User: The target is an HTH merR-type domain-containing protein from Gordonia.

Target sequence: MSSVTLPKDRYLLKTAEFAKAIGSSPKTVRNWRLAGLGPRPTRLSASDVRYTPEDIEAWVRAVKKAGSVQAVPFGGAK

Starting antibody Fv, numbered sequentially along each chain: VH: EVQLQQSGAELVKPGASVKLSCTSSGFDFKLDHIQWVKQRPEEGLEWIGRIALFNGNTKYDPKFQGKATITVDTSSNTAYLQLNSLTSEDTALYYCTRITLLPRYEIEYWGQGTLVTVSA VL: DIQMTQSPASLSASVGETVTITCRASGNIDDWLSWFQQKQGKSPQLLVYSASNLADGVPSRFSGSGSGTQYSLKINSLQPEDFGTYYCQHDYWDGSTFGGGTKLEIK

Computed backbone of the complex, before any changes:
């Protein structure tokens, strides 16, 4: 292999990409978002919601500490 | 560099069970899947199933329901594939893979494969 | 419940030629498709993910394209190390399916 190529469109994960990563359906992630749960969303438009790696990582740590998704405030750790 | 180390070859009798292992560099909160893939001699790849490390959810191809069970031990960073009621049709090379959906790119790692031979 | 149809099943080509391998899905898969190369006696290696993104270290002579139900892997200017078997895979949160494979042989 001759070089490393990083895809620039992977900086911000779509709902379905995040859902796949955690083993959940996209509907589950959307329902979390409507209920004020899950990683802090980054809204690019009214219909285009993304997640940053930093917000996902903070949320994962918060879920581990709290023991469940339901126990983590919207946006997770600070 | 991340590597997946799979357990050694198995020679087993029909009707028996076998449990294969796949050990990787470990992280308590990785956004990873572990998948298992079957390849019979001179044939193509068959997806068996996967386990998501975040929540432990599993999915299986319907033809492997009841045949295969995928588990993970997070303390040892080891995933397992148990195959039940072995027949000659189960003679194959079994791969594990690990997929990370991290911020900049998707990375996929494959183990070296474990040969299971079912012989009377 | 997606079925993947990969064609051709085998292909003979010379070094320097350009080849194209295709996969057709039984329904729309929204670019949830990867391409793999498997050399004789080796584990498969990822070439392309999300239909068109090259994996790390994959030469630029490889490219993926397509959308919806029809996807292609193109290899420009074949090199000796490109001979082997190629697979597509649809992989989504609810399951996964491999194509049947394409064996690429030296002519």
């Amino acid at each position: 292999m001759s070089s490393v190529t990083l895809p620039k469109d992977r900086y911000l994960l779509k709902t379905a990409e995040f859902a796949k990563a955690i083993g959940s359906s996209p509907k589950t992630v959307r329902n979390w978002r409507l209920a004020g749960l899950g990683p802090r969303p980054t809204r690019l438009s009214a219909s285009d919601v993304r997640y940053t790696p930093e917000d996902i990582e903070a949320w994962v740590r918060a879920v581990k500490k709290a023991g469940s998704v339901q126990a983590v405030p919207f946006g997770g750790a600070k | 560099e991340v590597q997946l180390q799979q357990s050694g070859a198995e020679l087993v009798k029909p009707g028996a069970s076998v449990k294969l292992s796949c050990t990787s560099s470990g992280f308590d909160f990785k956004l990873d899947h572990i998948q298992w893939v079957k390849q019979r001699p001179e044939e193509g790849l068959e997806w068996i199933g996967r386990i998501a490390l975040f929540n432990g959810n599993t999915k299986y191809d319907p033809k492997f329901q009841g045949k295969a069970t995928i588990t993970v031990d997070t303390s040892s960073n080891t995933a397992y594939l148990q195959l039940n009621s072995l027949t000659s049709e189960d003679t194959a090379l079994y791969y594990c893979t690990r997929i990370t959906l991290l911020p900049r790119y998707e990375i996929e790692y494959w183990g070296q494969g474990t040969l299971v031979t079912v012989s009377a | 419940d997606i079925q993947m149809t990969q064609s051709p099943a085998s292909l003979s080509a010379s070094v320097g030629e350009t080849v194209t391998i295709t996969c057709r899905a039984s329904g729309n898969i929204d670019d949830w498709l990867s391409w793999f190369q498997q050399k004789q006696g080796k584990s498969p290696q990822l070439l392309v993910y999300s239909a068109s993104n090259l994996a790390d270290g994959v030469p630029s002579r490889f490219s993926g394209s397509g959308s919806g139900t029809q996807y292609s892997l193109k290899i420009n200017s074949l090199q000796p190390e490109d001979f082997g078997t190629y697979y597509c895979q649809h992989d989504y949160w609810d399951g996964s399916t491999f194509g049947g494979g394409t064996k690429l042989e030296i002519k």

Model: All structures and binding changes here are computational predictions, unconfirmed by measurement.

User: Say we engineer heavy-chain L101K into the binder. Gain, loss, or no real change in binding?

Model: A large predicted loss. L101, in CDR-H3, rests against the target's A21, and with lysine the complex cannot be modelled reliably. A charge probably suits this nonpolar spot poorly. The starting design remains the current lead.

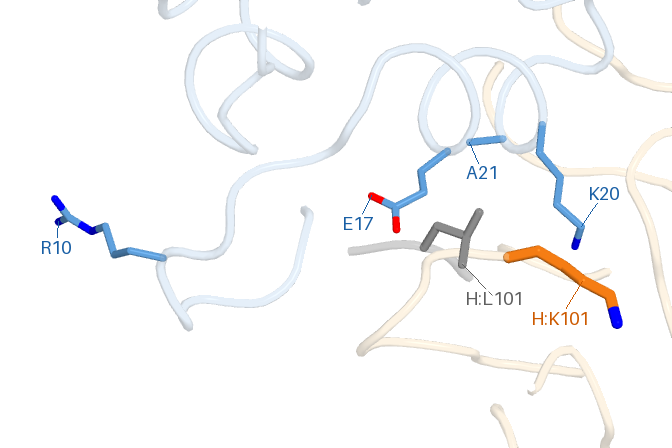
Heavy-chain L101K near target E17, K20 and A21, with the old side chain gray, the new one orange and target residues blue. These views use one predicted model apiece and draw its polar contacts as dashes; the text follows the consensus of the predictions, so the two can differ.

User: Does heavy-chain L31F+R50Y+R104K with light-chain D56E sacrifice binding strength?

Model: Yes, predicted strength falls. In CDR-H1, F31 keeps leucine's contact with target V60 but trades A21 for I22 and I56. Y50 only grazes target G23, and the other mutated positions make no lasting contact. The binder shifts, and light-chain W93 loses target S24. No single mutation can be blamed, and none is kept.

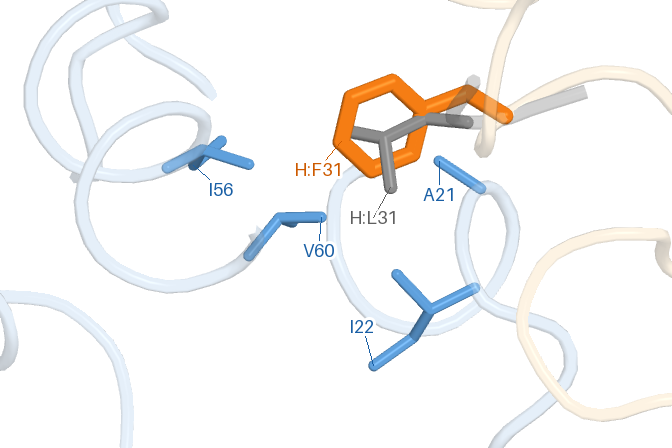
Heavy-chain L31F among target A21, I22, I56 and V60.

User: I'm deciding whether to order heavy-chain P103L. Does it bind better or worse than the current lead?

Model: Neither, it's predicted to be about the same. Proline and leucine both just brush target Y11. Light-chain D91 gains a backbone hydrogen bond to target K20, to little apparent effect. The lead stays.

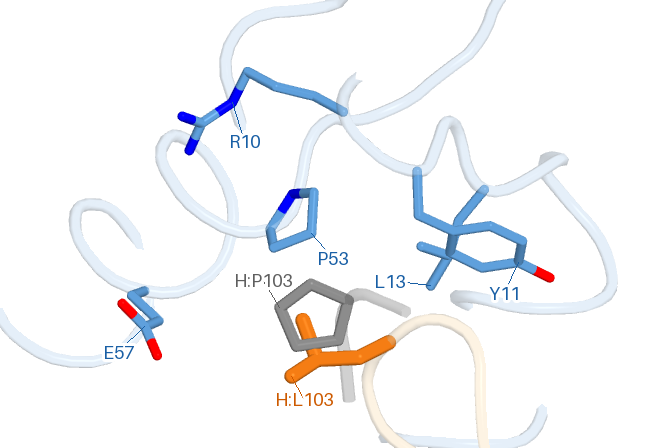
Heavy-chain P103L near target R10, Y11 and L13.

User: Say we introduce heavy-chain F29I. Gain, loss, or no real change?

Model: No real change is predicted. Neither side chain at this CDR-H1 position stays in contact with the target, and the lead keeps F29.

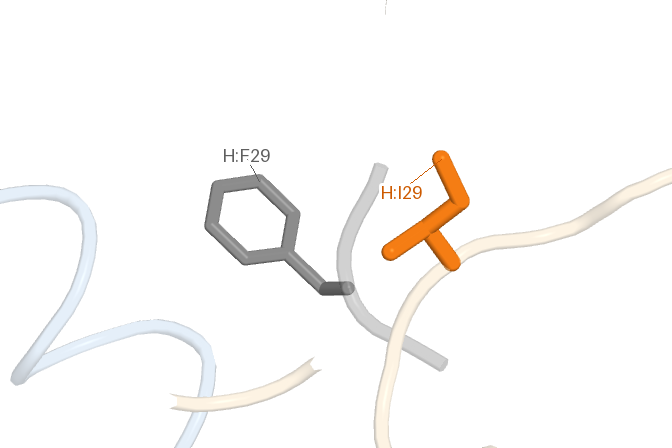
Heavy-chain F29I, with the old binder laid onto the new pose and no target residue close enough to draw.

User: Does heavy-chain L31M+D32W+H33I with light-chain Y49F cost binding strength?

Model: Yes, predicted strength drops sharply, and no dependable pose emerges. In the lead, L31 meets target A21 and V60, while H33 hydrogen-bonds to the target's K20 backbone. D32 and framework Y49 contribute little contact. Isoleucine's side chain cannot hydrogen-bond and tryptophan adds bulk, but the cause is unresolved. The set is dropped.

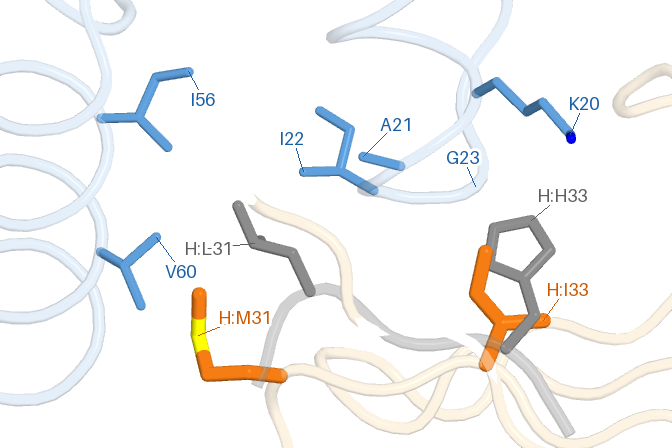
Heavy-chain L31M+H33I laid onto the earlier pose, near target K20, A21, I22 and V60.

User: Would heavy-chain H33N bind better or worse than the current lead?

Model: Better; predicted binding improves. Asparagine gives up histidine's hydrogen bond and only skims target K20 and A21. However, the binder shifts: in CDR-H2, N55 gains a hydrogen bond to the target's G23 backbone, and both N55 and N57 settle against that glycine, while light-chain W93 loses target S24. The smaller side chain may let CDR-H2 sit closer. This becomes the current lead.

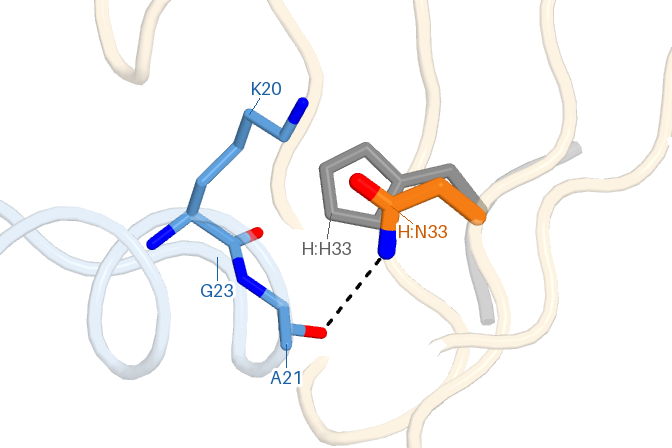
Heavy-chain H33N beside target K20, A21 and G23.

User: Say we add heavy-chain L31A+D32S+L102G+P103S. Gain, loss, or no real change?

Model: A predicted gain. L31 lay against target A21, I56 and V60, and L102 against P53 and E57; their smaller replacements touch only lightly. Position 32 still grazes target A21. S103 now forms a backbone-to-backbone hydrogen bond with target Y11, and heavy-chain F54 reaches target V63, although N57 eases off G23. Less bulk may let the loops fit better, but the credit belongs to the set, which is carried forward.

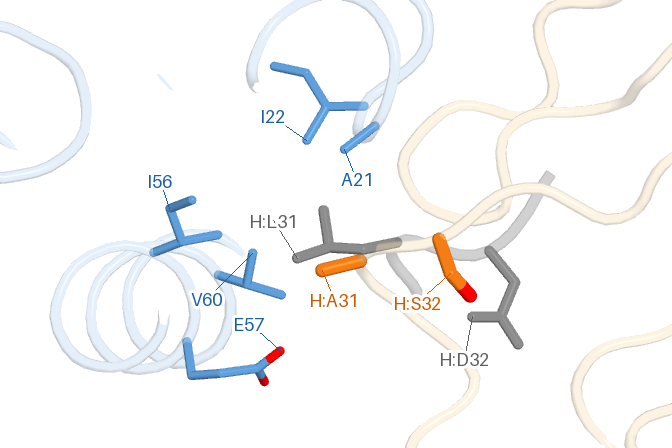
Heavy-chain L31A+D32S near target A21, I56, E57 and V60.

User: Does heavy-chain K30T with light-chain W32Y+D91L sacrifice binding strength?

Model: No, predicted strength improves. K30 lay against target V60 but close to the like-charged K64. T30 removes that likely repulsion and hydrogen-bonds to target E57, as does the heavy-chain A31 backbone. In CDR-L1, W32 leaned on target A16 and E17; Y32 stays against E17 and hydrogen-bonds to it. These gains seem to outweigh losing D91's salt bridge to target K20. All three mutations enter the lead.

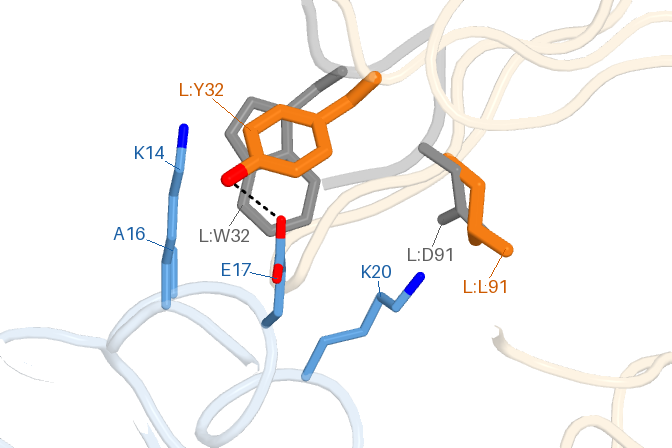
Light-chain W32Y+D91L near target A16, E17 and K20.

User: I'm considering heavy-chain A31L+S32D+S103P with light-chain L91D. Better or worse than the current lead?

Model: Neither, the prediction is about level. L31 trades alanine's backbone hydrogen bond for packing against target I56, E57 and V60, and D32 leaves target A21. D91 restores the salt bridge to target K20, but heavy-chain N33 loses a hydrogen bond it had by now formed to that residue's backbone. P103 keeps the backbone bond to target Y11, so that bond does not require serine. Gains and losses may cancel, and the lead is unchanged.

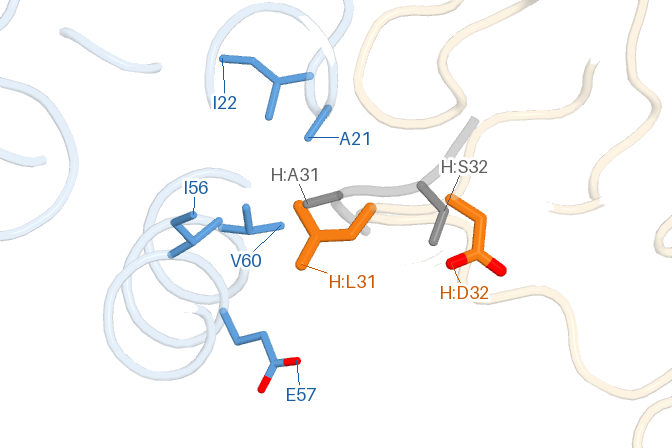
Heavy-chain A31L+S32D near target A21, I56, E57 and V60.

User: Say we make heavy-chain S103Y+R104S+E106K with light-chain Y32F. Gain, loss, or no real change?

Model: A large predicted loss, with no trustworthy pose. In the lead, S103 bonds to target Y11, R104 rests on D9, E106 forms a salt bridge with K20, and Y32 hydrogen-bonds to E17. E106K would bring like charges together, and Y32F removes the bonding hydroxyl. Both are plausible causes, though neither is isolated. The lead stands.

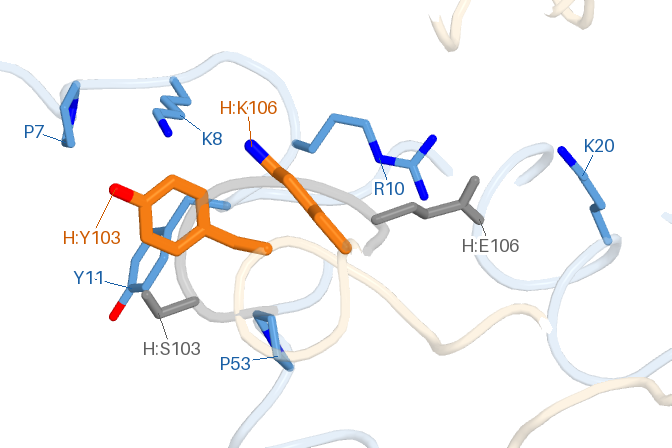
Heavy-chain S103Y+E106K near target R10, Y11 and K20.

User: Does heavy-chain F29E with light-chain Y32A+Y92L give up binding strength?

Model: Yes, predicted binding weakens. In the lead, F29 now lies against target K64, Y32 against E17 and Y92 against A16. Replacing these rings loses those contacts, leaving L92 brushing target K20. Heavy-chain hydrogen bonds to target E57 and Y11 also go, and a new salt bridge from light-chain D31 to target K14 apparently cannot compensate. These mutations are left behind.

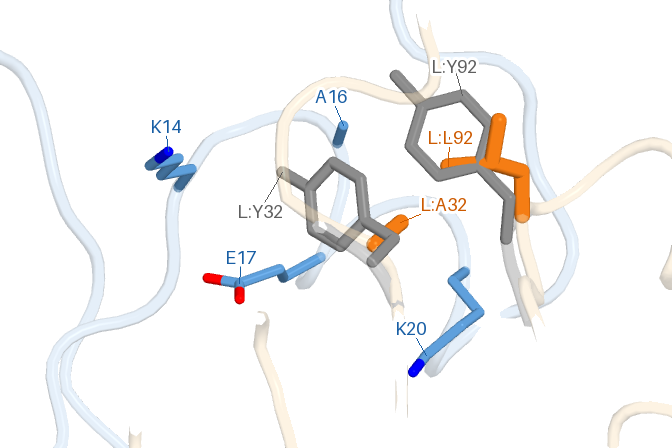
Light-chain Y32A+Y92L near target K14, A16, E17 and K20.

User: How would heavy-chain S32T+L101F with light-chain Y92A compare with the current lead?

Model: Much worse; predicted binding drops steeply. L101 nestles against target L13, P53 and I56, whereas F101 keeps L13 but turns to Y11 and A21. A92 loses target A16, and T32 just skims A21, as serine does. The binder shifts, and heavy-chain N55 loses its hydrogen bonds to the target's I22 and G23 backbone. The ring may fit leucine's site badly, though the other mutations could contribute. Nothing is kept.

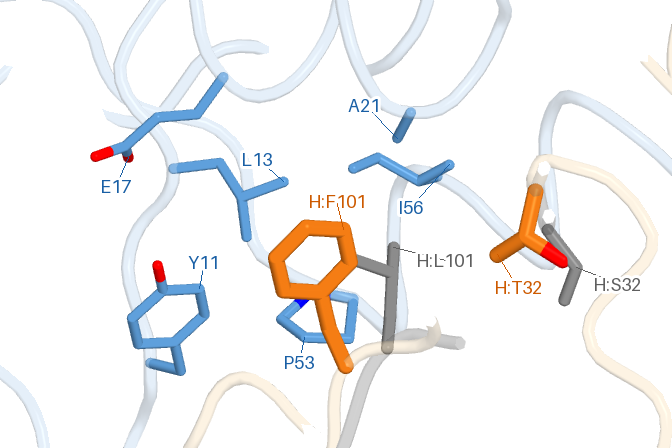
Heavy-chain S32T+L101F near target Y11, L13, A21, P53 and I56.

User: Say we engineer in heavy-chain F29I+A52Y+R104I and light-chain W93D. Gain, loss, or no real change?

Model: A large predicted loss, and the binder cannot be placed with confidence. W93, in CDR-L3, covers target K20, S25 and P26, a surface that small, charged aspartate is unlikely to cover. A52 sits by target I22 and G23, where tyrosine may crowd. F29 and R104 also touch the target, at K64 and D9, so blame cannot be assigned. The lead holds.

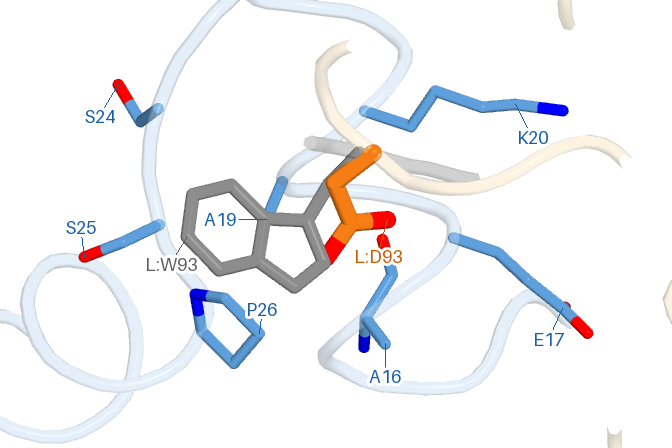
Light-chain W93D laid onto the earlier pose, near target K20, S25 and P26.

User: Does heavy-chain F54L+L101P+R104A sacrifice binding strength?

Model: Yes, heavily by prediction, with no reliable pose. F54 occupies a hydrophobic patch of target I22, W59, V60 and V63, and L101 occupies the one around L13, P53 and I56. Shrinking both, along with the arginine against target D9, probably removes too much packing, and proline may also distort CDR-H3. The set is dropped.

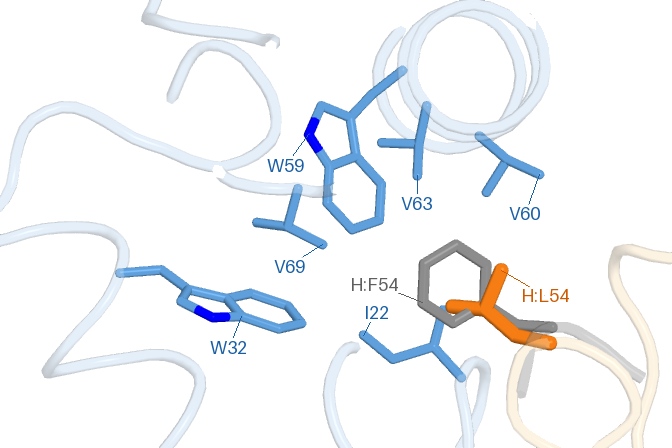
Heavy-chain F54L laid onto the earlier pose, near target I22, W59, V60 and V63.

User: I'm weighing heavy-chain F54L alone. Better or worse than the current lead?

Model: Worse; predicted binding drops, though less than in the previous design. Leucine touches the same target residues, but neighboring N55 loses its hydrogen bonds to the target's I22 and G23 backbone. Extra packing on target K20 and A21 does not appear to make up for it. Phenylalanine probably both fills the patch and positions CDR-H2, and the lead keeps it.

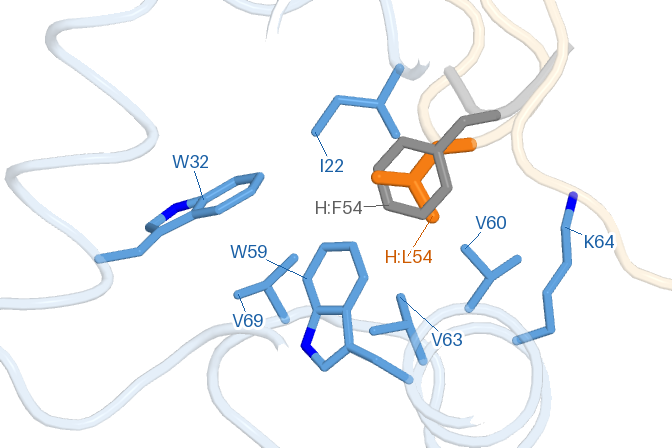
Heavy-chain F54L among target I22, W59, V60 and V63.

User: Say we try heavy-chain N33H+F54Y+L101V. Gain, loss, or no real change?

Model: A large predicted loss, without a credible pose. N33 hydrogen-bonds to the target's K20 and A21 backbone in the lead, and histidine fared worse there earlier. Y54 would bring a hydroxyl to a hydrophobic patch, while V101 has less reach toward target L13, P53 and I56. Any of these could contribute, and the lead stays.

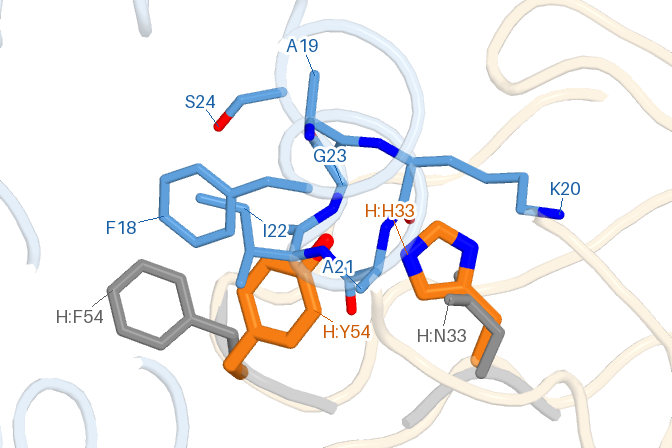
Heavy-chain N33H+F54Y laid onto the earlier pose, near target K20, A21, I22 and G23.

User: Which design is best overall, and what does this target want?

Model: The best carries heavy-chain K30T+L31A+D32S+H33N+L102G+P103S and light-chain W32Y+D91L. It is predicted to bind far better than the start, with a confidently modelled interface.

Its sequence: VH: EVQLQQSGAELVKPGASVKLSCTSSGFDFTASNIQWVKQRPEEGLEWIGRIALFNGNTKYDPKFQGKATITVDTSSNTAYLQLNSLTSEDTALYYCTRITLGSRYEIEYWGQGTLVTVSA VL: DIQMTQSPASLSASVGETVTITCRASGNIDDYLSWFQQKQGKSPQLLVYSASNLADGVPSRFSGSGSGTQYSLKINSLQPEDFGTYYCQHLYWDGSTFGGGTKLEIK

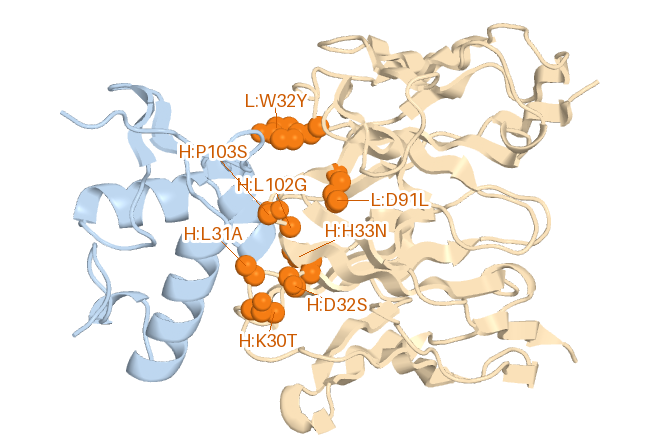
The whole final complex, with the target pale blue, the binder pale orange and side chains that differ from the start as orange spheres.

The predictions favor two hydrophobic heavy-chain anchors: phenylalanine at 54 against target I22, W59, V60 and V63, and leucine at 101 against target L13, P53 and I56. Between these patches and the light chain, they favor compact polar side chains, with heavy-chain N33, N55 and N57 bonding to the target backbone from K20 to G23. Heavy-chain T30 bonds to target E57, acidic E106 pairs with K20, and the backbone at 103 meets Y11. On the light chain, they favor aromatics: Y32 at target E17, Y92 at A16, and W93 across K20, S25 and P26.

Heavy-chain 31, 32 and 103 and light-chain 91 appear more forgiving. The clearest things to avoid, each modelled alone, are lysine at heavy-chain 101, leucine at 54 and histidine at 33. Combined mutations also suggest avoiding positive charges facing target K20 or K64, and keeping the light-chain rings intact.